# Reshaping a minibinder against PNO1

The target is the eukaryotic RNA-binding protein PNO1, and the design is a 66-residue minibinder. All structures and binding effects described here come from a prediction model, and none from the bench.

Target sequence: MAEAQSSSVTKESSSESSKMDLDTKKGDGEFTKVEKKVSRKRKHDGAEAMDTDKPTKRPSFPPISPDKLLEGKVDLRKIPVPPNRYTPLKENWMKIYTPVVEHLKLQIRFNLRTRHVEIKSCKETRDVGALQKGADFVRAFTLGFDVEDALALVRLDDLFLESFEVADVKASLKGEHLSRAIGRIAGKGGKTKFTIENVTKTRIVLADTKIHLLGSFQNIKTARTAICNLILGSPPSKVYGQMRAVAARSAERF

Starting binder sequence: SREADKEYLASQLQMRADRLKELAREIAAAGGKDPELIEKFRLNLENFQITLGDYNRLFVPGYKPQ

Folding the sequences together gives this model.
């Protein structure tokens, strides 16, 4: 945890803030291995470490062997937090921290300089998939899901995140036509989106031109089909009928 | 801002200290030997120490970790 820059000592001191209510022992700063790519770049092999530390903008779940590799280098996930989610993250931090630490048995921190949430396995981590669950939970939150909805990714094994652009469905949509397509997905007062969520048992985030879905694999497919049909111009009543029929057939099989 | 970041970390340290106190009370109520509660306490303490180190490194002048 040596702040790799060793520039951790700053003169940013506020005299009134020096009266801390925390009666805590002085920290040992053991979290210095985070993204400290700088501390070892001058020799050979710097490129290998850089590839390992690449941001996971749209990662498939890379295979990791947490017990056999260097814990600080391979068992670390870094999730960037977009600016519009920074305040919600700060306000909800304990709701995110507690499940990650206490249920998944991971280490977690928010790196204020990089604006990344960093999650690391430790010796107490027992579940092979815990690191991936923690990363998915935090990523869902950064995409715009409420913490309570995203928490299902920690508790359940068969939930997924899927994202796509509105333009992926109909590339000719631009400008006001794109905005109107997004409006059709939300519906008046958000009612269309809410109906899709309830019928398909999914959660949907509309972020600018991007659509994020949270749910089981089959439920996401049903919700995605409904959304695509709305983008292509189908009336909501027709979309709802088709969506309910598909959901009913899926329930019979399971 | 830098001062807002300092206050944020300080508030987070306070809330985590409160969680540690709560866990200490739960451990005592369970007879002091519940291994799951003790593990939760250890995990929370480790995470607290990580954030405390970050706070000291960023905001305590002259701090030098050993």
């Amino acid at each position: 945890m040596a702040e790799a820059q060793s520039s951790s000592v700053t003169k940013e001191s506020s005299s009134e803030s020096s009266k801390m209510d925390l009666d805590t022992k002085k920290g040992d700063g053991e979290f210095t291995k985070v993204e400290k790519k700088v501390s070892r770049k001058r020799k050979h092999d710097g490129a290998e470490a850089m590839d390992t530390d690449k941001p996971t903008k749209r990662p498939s779940f890379p295979p990791i062997s947490p017990d056999k590799l260097l814990e600080g280098k391979v068992d670390l996930r870094k999730i960037p937090v977009p600016p519009n989610r920074y305040t919600p993250l700060k306000e909800n931090w304990m709701k995110i921290y507690t499940p990650v630490v206490e249920h998944l048995k991971l280490q977690i921190r928010f790196n204020l300089r990089t604006r990344h949430v960093e999650i690391k396995s430790c010796k107490e981590t027992r579940d092979v998939g815990a690191l991936q669950k923690g990363a998915d939970f935090v990523r869902a939150f950064t995409l715009g899901f409420d913490v309570e909805d995203a928490l299902a990714l920690v508790r359940l094994d068969d939930l997924f995140l899927e994202s796509f652009e509105v333009a992926d469905v109909k590339a000719s949509l631009k400008g006001e036509h794109l905005s109107r397509a997004i409006g059709r997905i939300a519906g008046k007062g958000g009612k269309t989106k809410f109906t899709i969520e309830n019928v398909t048992k999914t959660r949907i985030v509309l972020a600018d031109t991007k659509i994020h879905l949270l749910g089981s694999f089959q439920n996401i497919k049903t919700a995605r089909t409904a959304i695509c049909n709305l983008i292509l111009g189908s009336p909501p009543s027709k979309v709802y009928g088709q969506m309910r029929a598909v959901a009913a057939r899926s329930a019979e099989r399971f | 801002s830098r001062e807002a970041d300092k206050e944020y970390l300080a508030s987070q340290l306070q809330m985590r200290a409160d969680r540690l106190k709560e866990l200490a009370r739960e451990i005592a109520a369970a007879g002091g030997k519940d291994p799951e509660l003790i593990e939760k306490f250890r995990l929370n303490l480790e995470n607290f120490q990580i954030t405390l180190g970050d706070y000291n490194r960023l905001f305590v002048p002259g701090y030098k970790p050993q």

The binder lays two helices on PNO1. On helix 1, Asp5 and Leu9 rest against target Leu112, and Tyr8 against target Lys90. Gln12, Met15 and Arg16 cover the target's helical patch of Trp93, Met94 and Tyr97, while Arg19 forms a salt bridge with target Glu102.

On helix 2, Glu39, Arg42 and Leu43 meet the target loops carrying Lys105 and Glu124. Asn44 and Asn47 make hydrogen bonds around target Tyr97, and Ile50 and Asp54 follow the target strand from Gln107 to Arg109.

## Round 1: N44K and I50F

Binder Asn44 hydrogen-bonds to target Tyr97 and Glu102, and Ile50 lies on target Gln107 and Arg109. With lysine and phenylalanine in their places, the variant scores below the starting design and cannot be placed reliably. The larger side chains may crowd the interface, though either could be responsible.

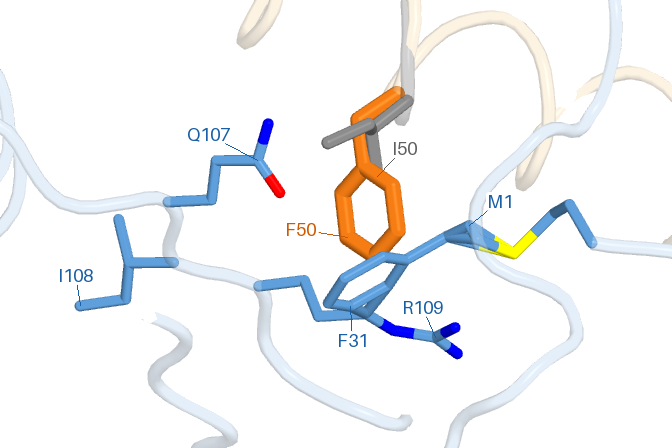
I50F overlaid on the earlier pose near target Met1, Phe31, Gln107, Ile108 and Arg109, with the old side chain gray, the new one orange and target residues blue. The close-ups each come from a single predicted structure, whose polar contacts are dashed; the text counts only contacts that most of the models share.

## Round 2: N44T

Threonine alone now replaces binder Asn44, the partner of target Tyr97 and Glu102. Computed binding goes down, again without a dependable pose. Threonine is polar but shorter and branched, so it probably cannot reproduce the amide's hydrogen bonds.

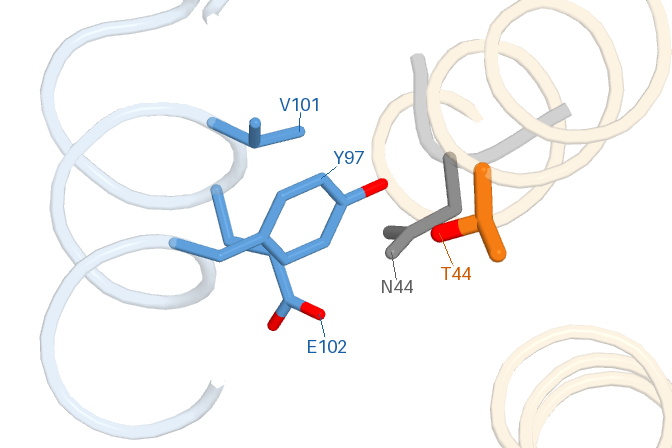
N44T overlaid on the earlier pose, with target Tyr97, Val101 and Glu102.

## Round 3: R2E

This swap reverses the charge of binder Arg2, which sits at the start of helix 1 and has no lasting contact with PNO1. The variant comes out far ahead in the prediction and becomes the working design. The binder shifts, but Glu2 finds no steady partner either, so contacts do not explain the gain. An acidic residue may help by stabilizing the helix's amino end.

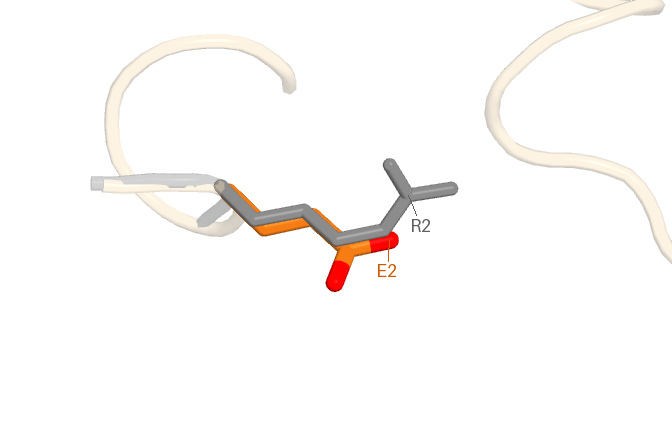
R2E with the old binder overlaid on the new pose and no target residue near enough to draw.

## Round 4: R19H and L43Y

Binder Arg19 pairs with target Glu102, while Leu43 nestles against target Lys105 and Glu124. Changing them to histidine and tyrosine is predicted to weaken binding greatly, and no convincing arrangement emerges. Histidine, short and mostly neutral, would probably lose the salt bridge, and tyrosine may be too bulky.

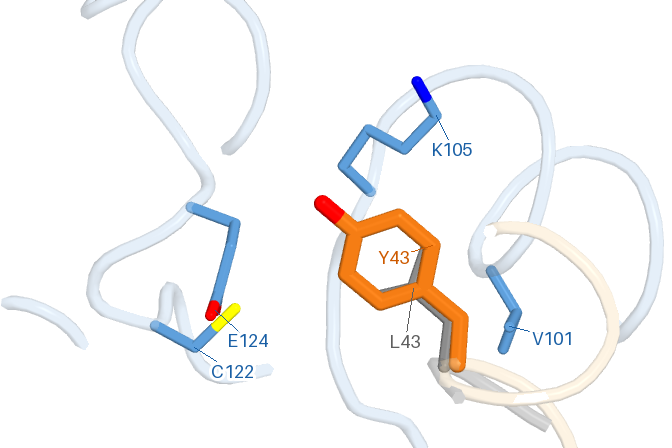
L43Y beside target Val101, Lys105, Cys122 and Glu124.

## Round 5: R19N and L43I

The same binder positions change again, with asparagine replacing the arginine at target Glu102 and isoleucine the leucine at target Lys105 and Glu124. This pair scores far below the working design, and its placement is uncertain. Both rounds remove Arg19, making the salt bridge a suspect, but both also alter Leu43.

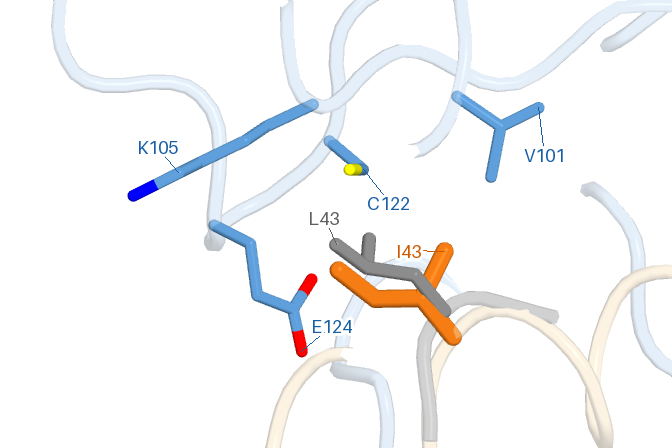
L43I overlaid on the earlier pose, with target Val101, Lys105, Cys122 and Glu124.

## Round 6: R57Y

Binder Arg57, late in helix 2 and without a consistent target partner, becomes tyrosine. The swap is predicted to be neutral and is not kept. The binder moves and its Asn47 leaves target Gln107, but the tyrosine stays unengaged, which may be why little changes overall.

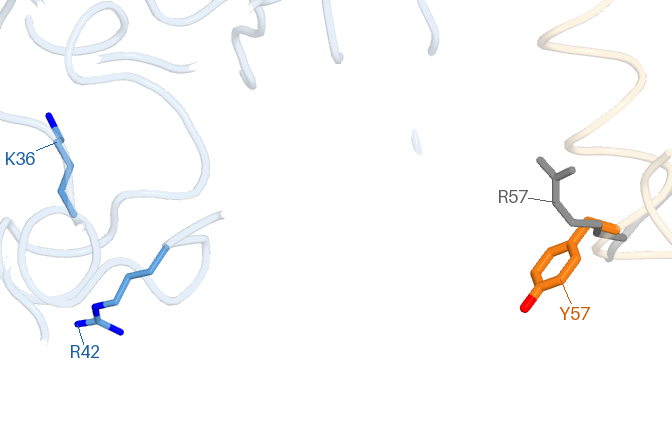
R57Y with target Lys36 and Arg42.

## Round 7: Y8F and F41Q

Binder Tyr8, now touching target Lys90 and Leu112, loses its hydroxyl, while Phe41, which makes no regular target contact, becomes glutamine. Computed binding goes up sharply, and both swaps join R2E in the working design.

The binder settles differently, with Phe8 against target Lys90, Trp93 and Phe110. Binder Glu39 gains a salt bridge to target Arg126, and Leu58 and Phe59 reach target Leu112. The aromatic surroundings plausibly suit phenylalanine, but Gln41, though still off the interface, could affect how the helices sit. Neither swap can take the credit alone.

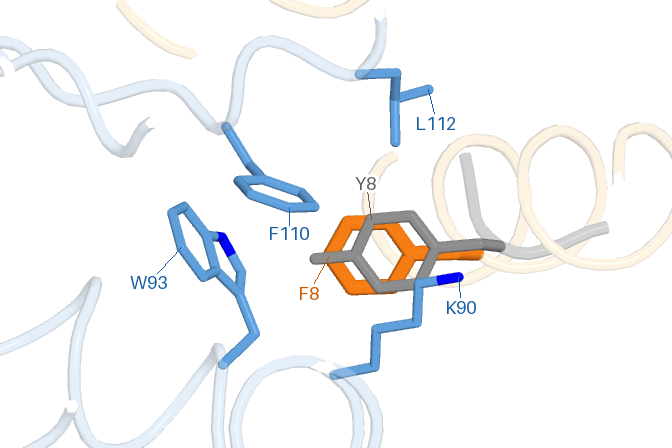
Y8F among target Lys90, Trp93, Phe110 and Leu112.

## Round 8: F8Y and E46R

Binder Phe8, against target Lys90, Trp93 and Phe110, returns to tyrosine, and Glu46, near the likewise negative target Glu124, becomes arginine. The variant comes out far behind in the prediction, with no trustworthy pose. On paper the charge reversal removes a repulsion, so simple charge matching does not explain the result, and this round cannot separate the swaps.

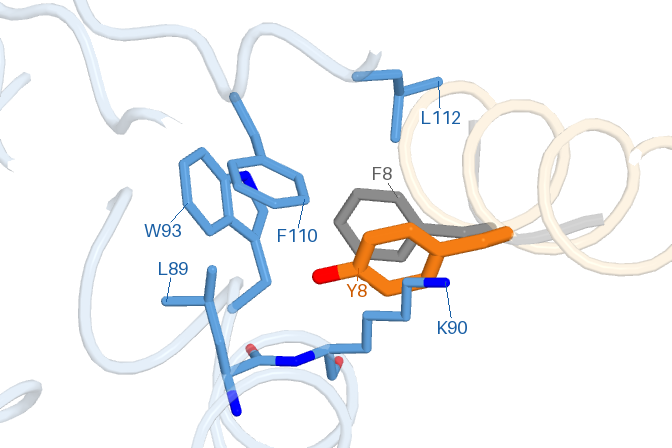
F8Y overlaid on the earlier pose, with target Leu89, Lys90, Trp93, Phe110 and Leu112.

## Round 9: F8M

Methionine replaces the binder ring that touches target Lys90, Trp93 and Phe110. The swap is predicted to be deleterious. Met8 keeps Lys90 and Phe110 but misses Trp93. As the binder shifts, its Gln12 loses a hydrogen bond to Trp93 and its Arg16 leaves target Met94. A flexible chain seems to seat helix 1 less well than a ring.

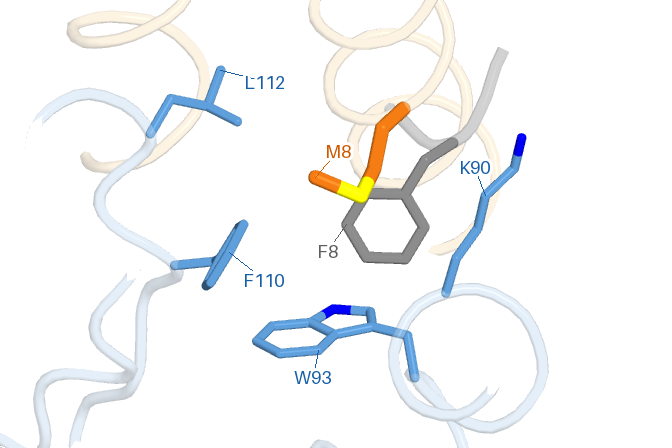
F8M with target Lys90, Trp93, Phe110 and Leu112.

## Round 10: Q12A and R57Y

Binder Gln12 lies against target Trp93 and hydrogen-bonds to it, while Arg57 now sits near the positive target Arg109. With alanine and tyrosine there, the design scores below the working one. Ala12 only grazes Trp93, and Tyr57 has no stable partner. The pose changes, parting binder Glu39 from target Arg126 and breaking binder Asn44's hydrogen bond to target Tyr97. Shortening Gln12 is the likelier cause, since R57Y alone is neutral in an earlier design.

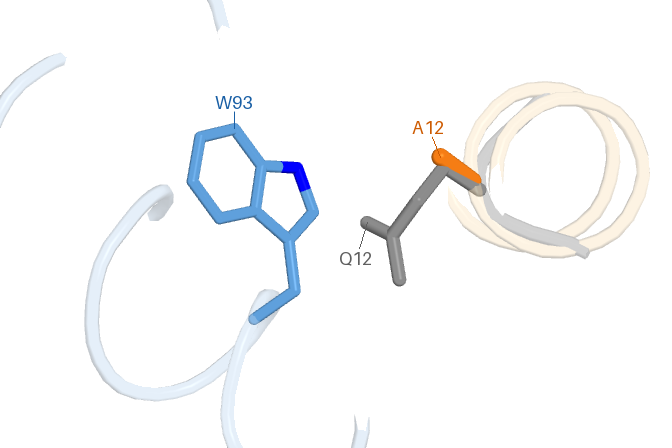
Q12A at target Trp93, with the old binder overlaid on the new pose.

## Round 11: D54I

Binder Asp54, salt-bridged to target Arg109, becomes isoleucine. Computed binding goes down steeply, and the model cannot settle on a placement. The likely reason is that a hydrocarbon side chain leaves the arginine without its countercharge.

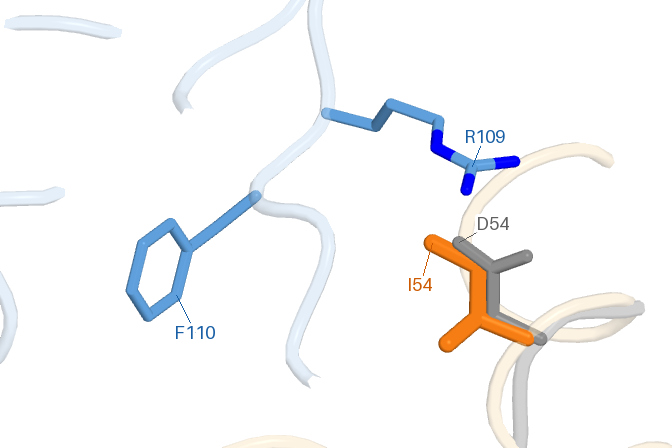
D54I overlaid on the earlier pose, with target Arg109 and Phe110.

## Round 12: N47W

Binder Asn47 fits among target Tyr97, Val101 and Gln107 and hydrogen-bonds to the backbone of target Leu106 and Ile108. Tryptophan here is predicted to weaken binding severely, leaving no clear pose. The indole is probably too large and cannot copy the amide's bonds to the backbone.

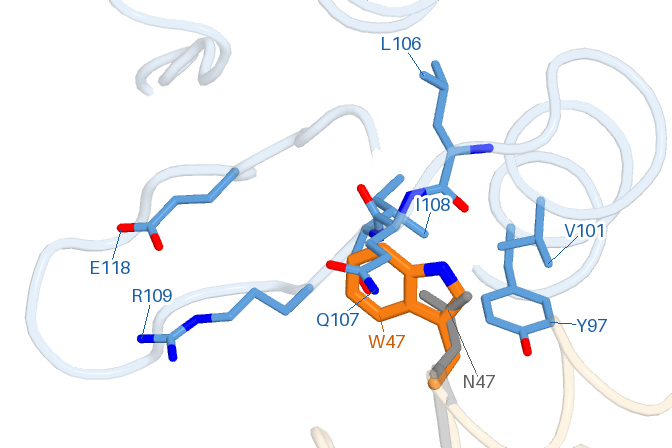
N47W overlaid on the earlier pose, with target Tyr97, Val101, Leu106, Gln107 and Ile108 among its neighbors.

## Round 13: R16Q

Binder Arg16 lies across target Met94 and Tyr97 without a salt bridge. The glutamine variant scores above the working design and replaces it. Gln16 keeps that packing and hydrogen-bonds to target Trp93, while binder Gln12 gives up its own bond there.

Binder Met15 gains packing with Trp93, as does Asp54 with target Arg109. In exchange, binder Phe8 leaves Trp93 and Asn47 loses its bond to target Leu106. A neutral amide may suit this largely nonpolar patch better than a charge.

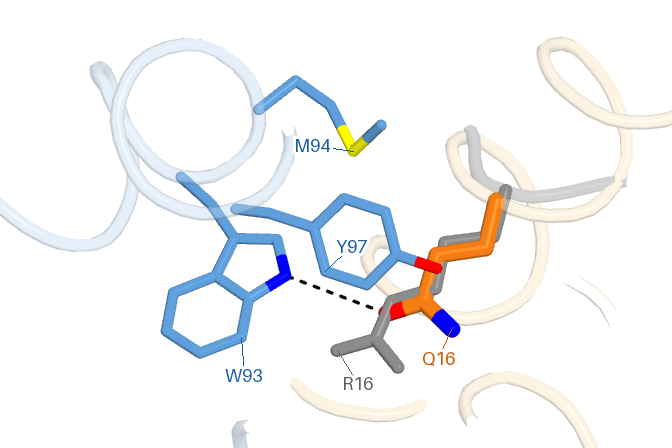
R16Q with target Trp93, Met94 and Tyr97, the old binder overlaid on the new pose.

## Round 14: F8Y

Binder Phe8, now against target Leu89, Lys90 and Phe110, regains its hydroxyl as the only change. The variant scores about level, so phenylalanine stays. Tyr8 touches target Tyr86, Lys90 and Phe110 and hydrogen-bonds to the backbone of Tyr86 and Lys90.

Either ring apparently serves. That points toward F41Q in round 7's gain and E46R in round 8's loss, though only tentatively, because the design has since changed.

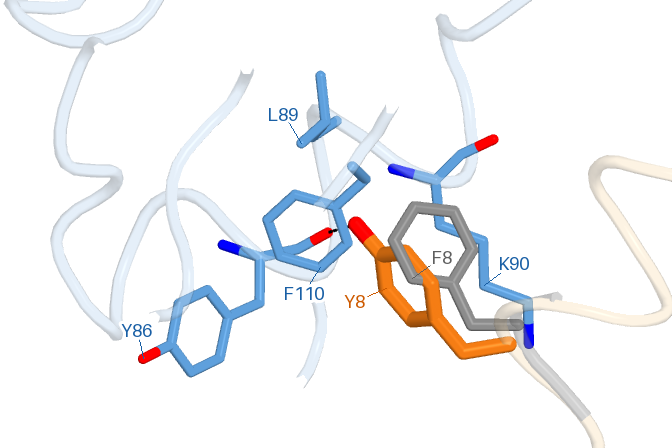
F8Y with target Tyr86, Leu89, Lys90 and Phe110, the old binder overlaid on the new pose.

## Round 15: L9W

Binder Leu9, resting on target Leu112, grows to tryptophan. The variant comes out behind in the prediction. Trp9 meets target Phe110 instead, and the binder shifts. Its Asp5 loses a salt bridge to target Arg115, Phe8 leaves target Leu89, and Met15 leaves target Trp93. The extra bulk seems to push helix 1 out of place.

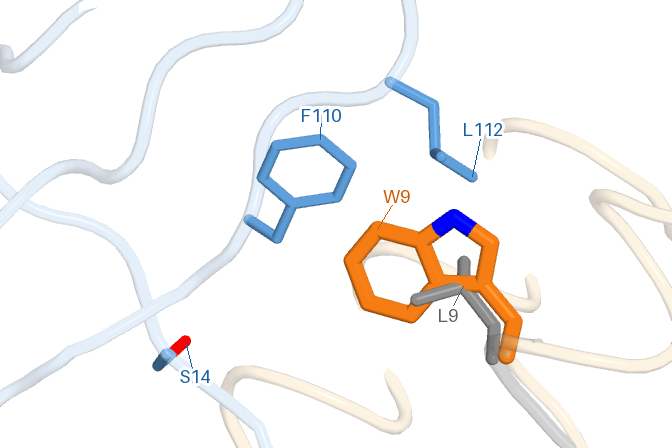
L9W with target Ser14, Phe110 and Leu112, the old binder overlaid on the new pose.

## Round 16: F59W

Binder Phe59, on helix 2, also leans on target Leu112. Swapping it for tryptophan is predicted to be neutral, and the working design stands. Trp59 retains the contact, although binder Leu58 loses Leu112 and Asn47 slips off target Gln107. There appears to be room for a larger ring, but no net benefit.

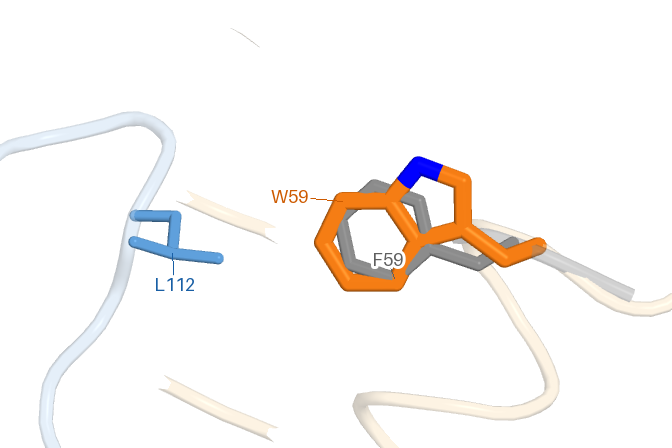
F59W at target Leu112, with the old binder overlaid on the new pose.

## Round 17: N44M

Methionine replaces binder Asn44, which touches target Tyr97 and hydrogen-bonds to it and to target Glu102. Computed binding goes down. Met44 merely rests on Glu102. In the shifted pose binder Lys40 gains a salt bridge to that glutamate, while Glu39 and Asp54 lose their packing on target Lys105 and Arg109, respectively. Together with the threonine and lysine variants, this suggests that the site depends on asparagine's particular reach and hydrogen bonding.

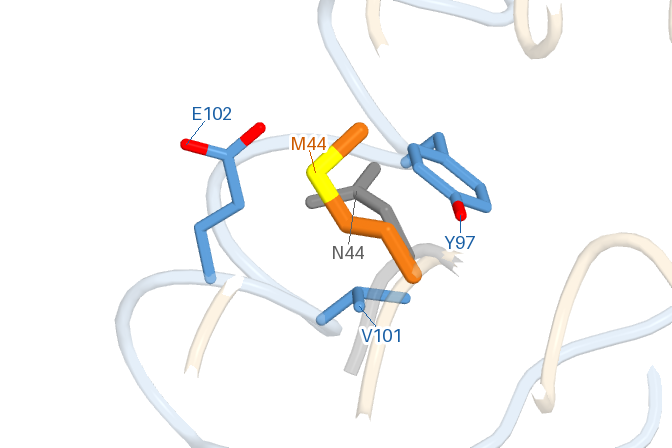
N44M with target Tyr97, Val101 and Glu102.

## The final design and what PNO1 wants

The best design is the one from round 13, carrying R2E, Y8F, R16Q and F41Q. It scores far above the start, and its interface is predicted with confidence.

Final binder sequence: SEEADKEFLASQLQMQADRLKELAREIAAAGGKDPELIEKQRLNLENFQITLGDYNRLFVPGYKPQ

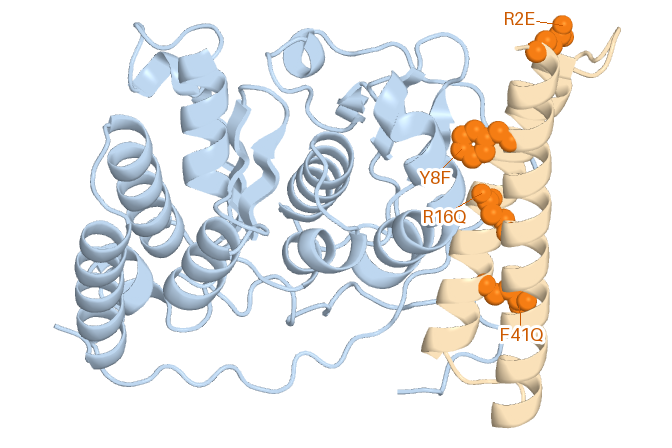
The final complex, with the target pale blue, the binder pale orange and side chains that differ from the start as orange spheres.

On binder helix 1, the predictions favor phenylalanine or tyrosine at position 8 against target Lys90 and Phe110, and leucine over tryptophan at 9 against target Leu112. They prefer glutamine beside target Trp93 at position 16, and probably at 12.

On helix 2, they favor asparagine at 44 for target Tyr97 and Glu102, asparagine at 47 for the backbone of target Ile108, and aspartate at 54 for target Arg109. Binder Arg19 and Leu43 also look worth keeping, though they are only tested together. Away from the interface, glutamate at 2 is strongly favored, and glutamine at 41 may contribute.

The predictions argue against tryptophan at 9 or 47, methionine at 8, replacing the amide at 44 and removing the charge at 54. They also urge caution about reversing binder Glu46 merely because a like charge is nearby.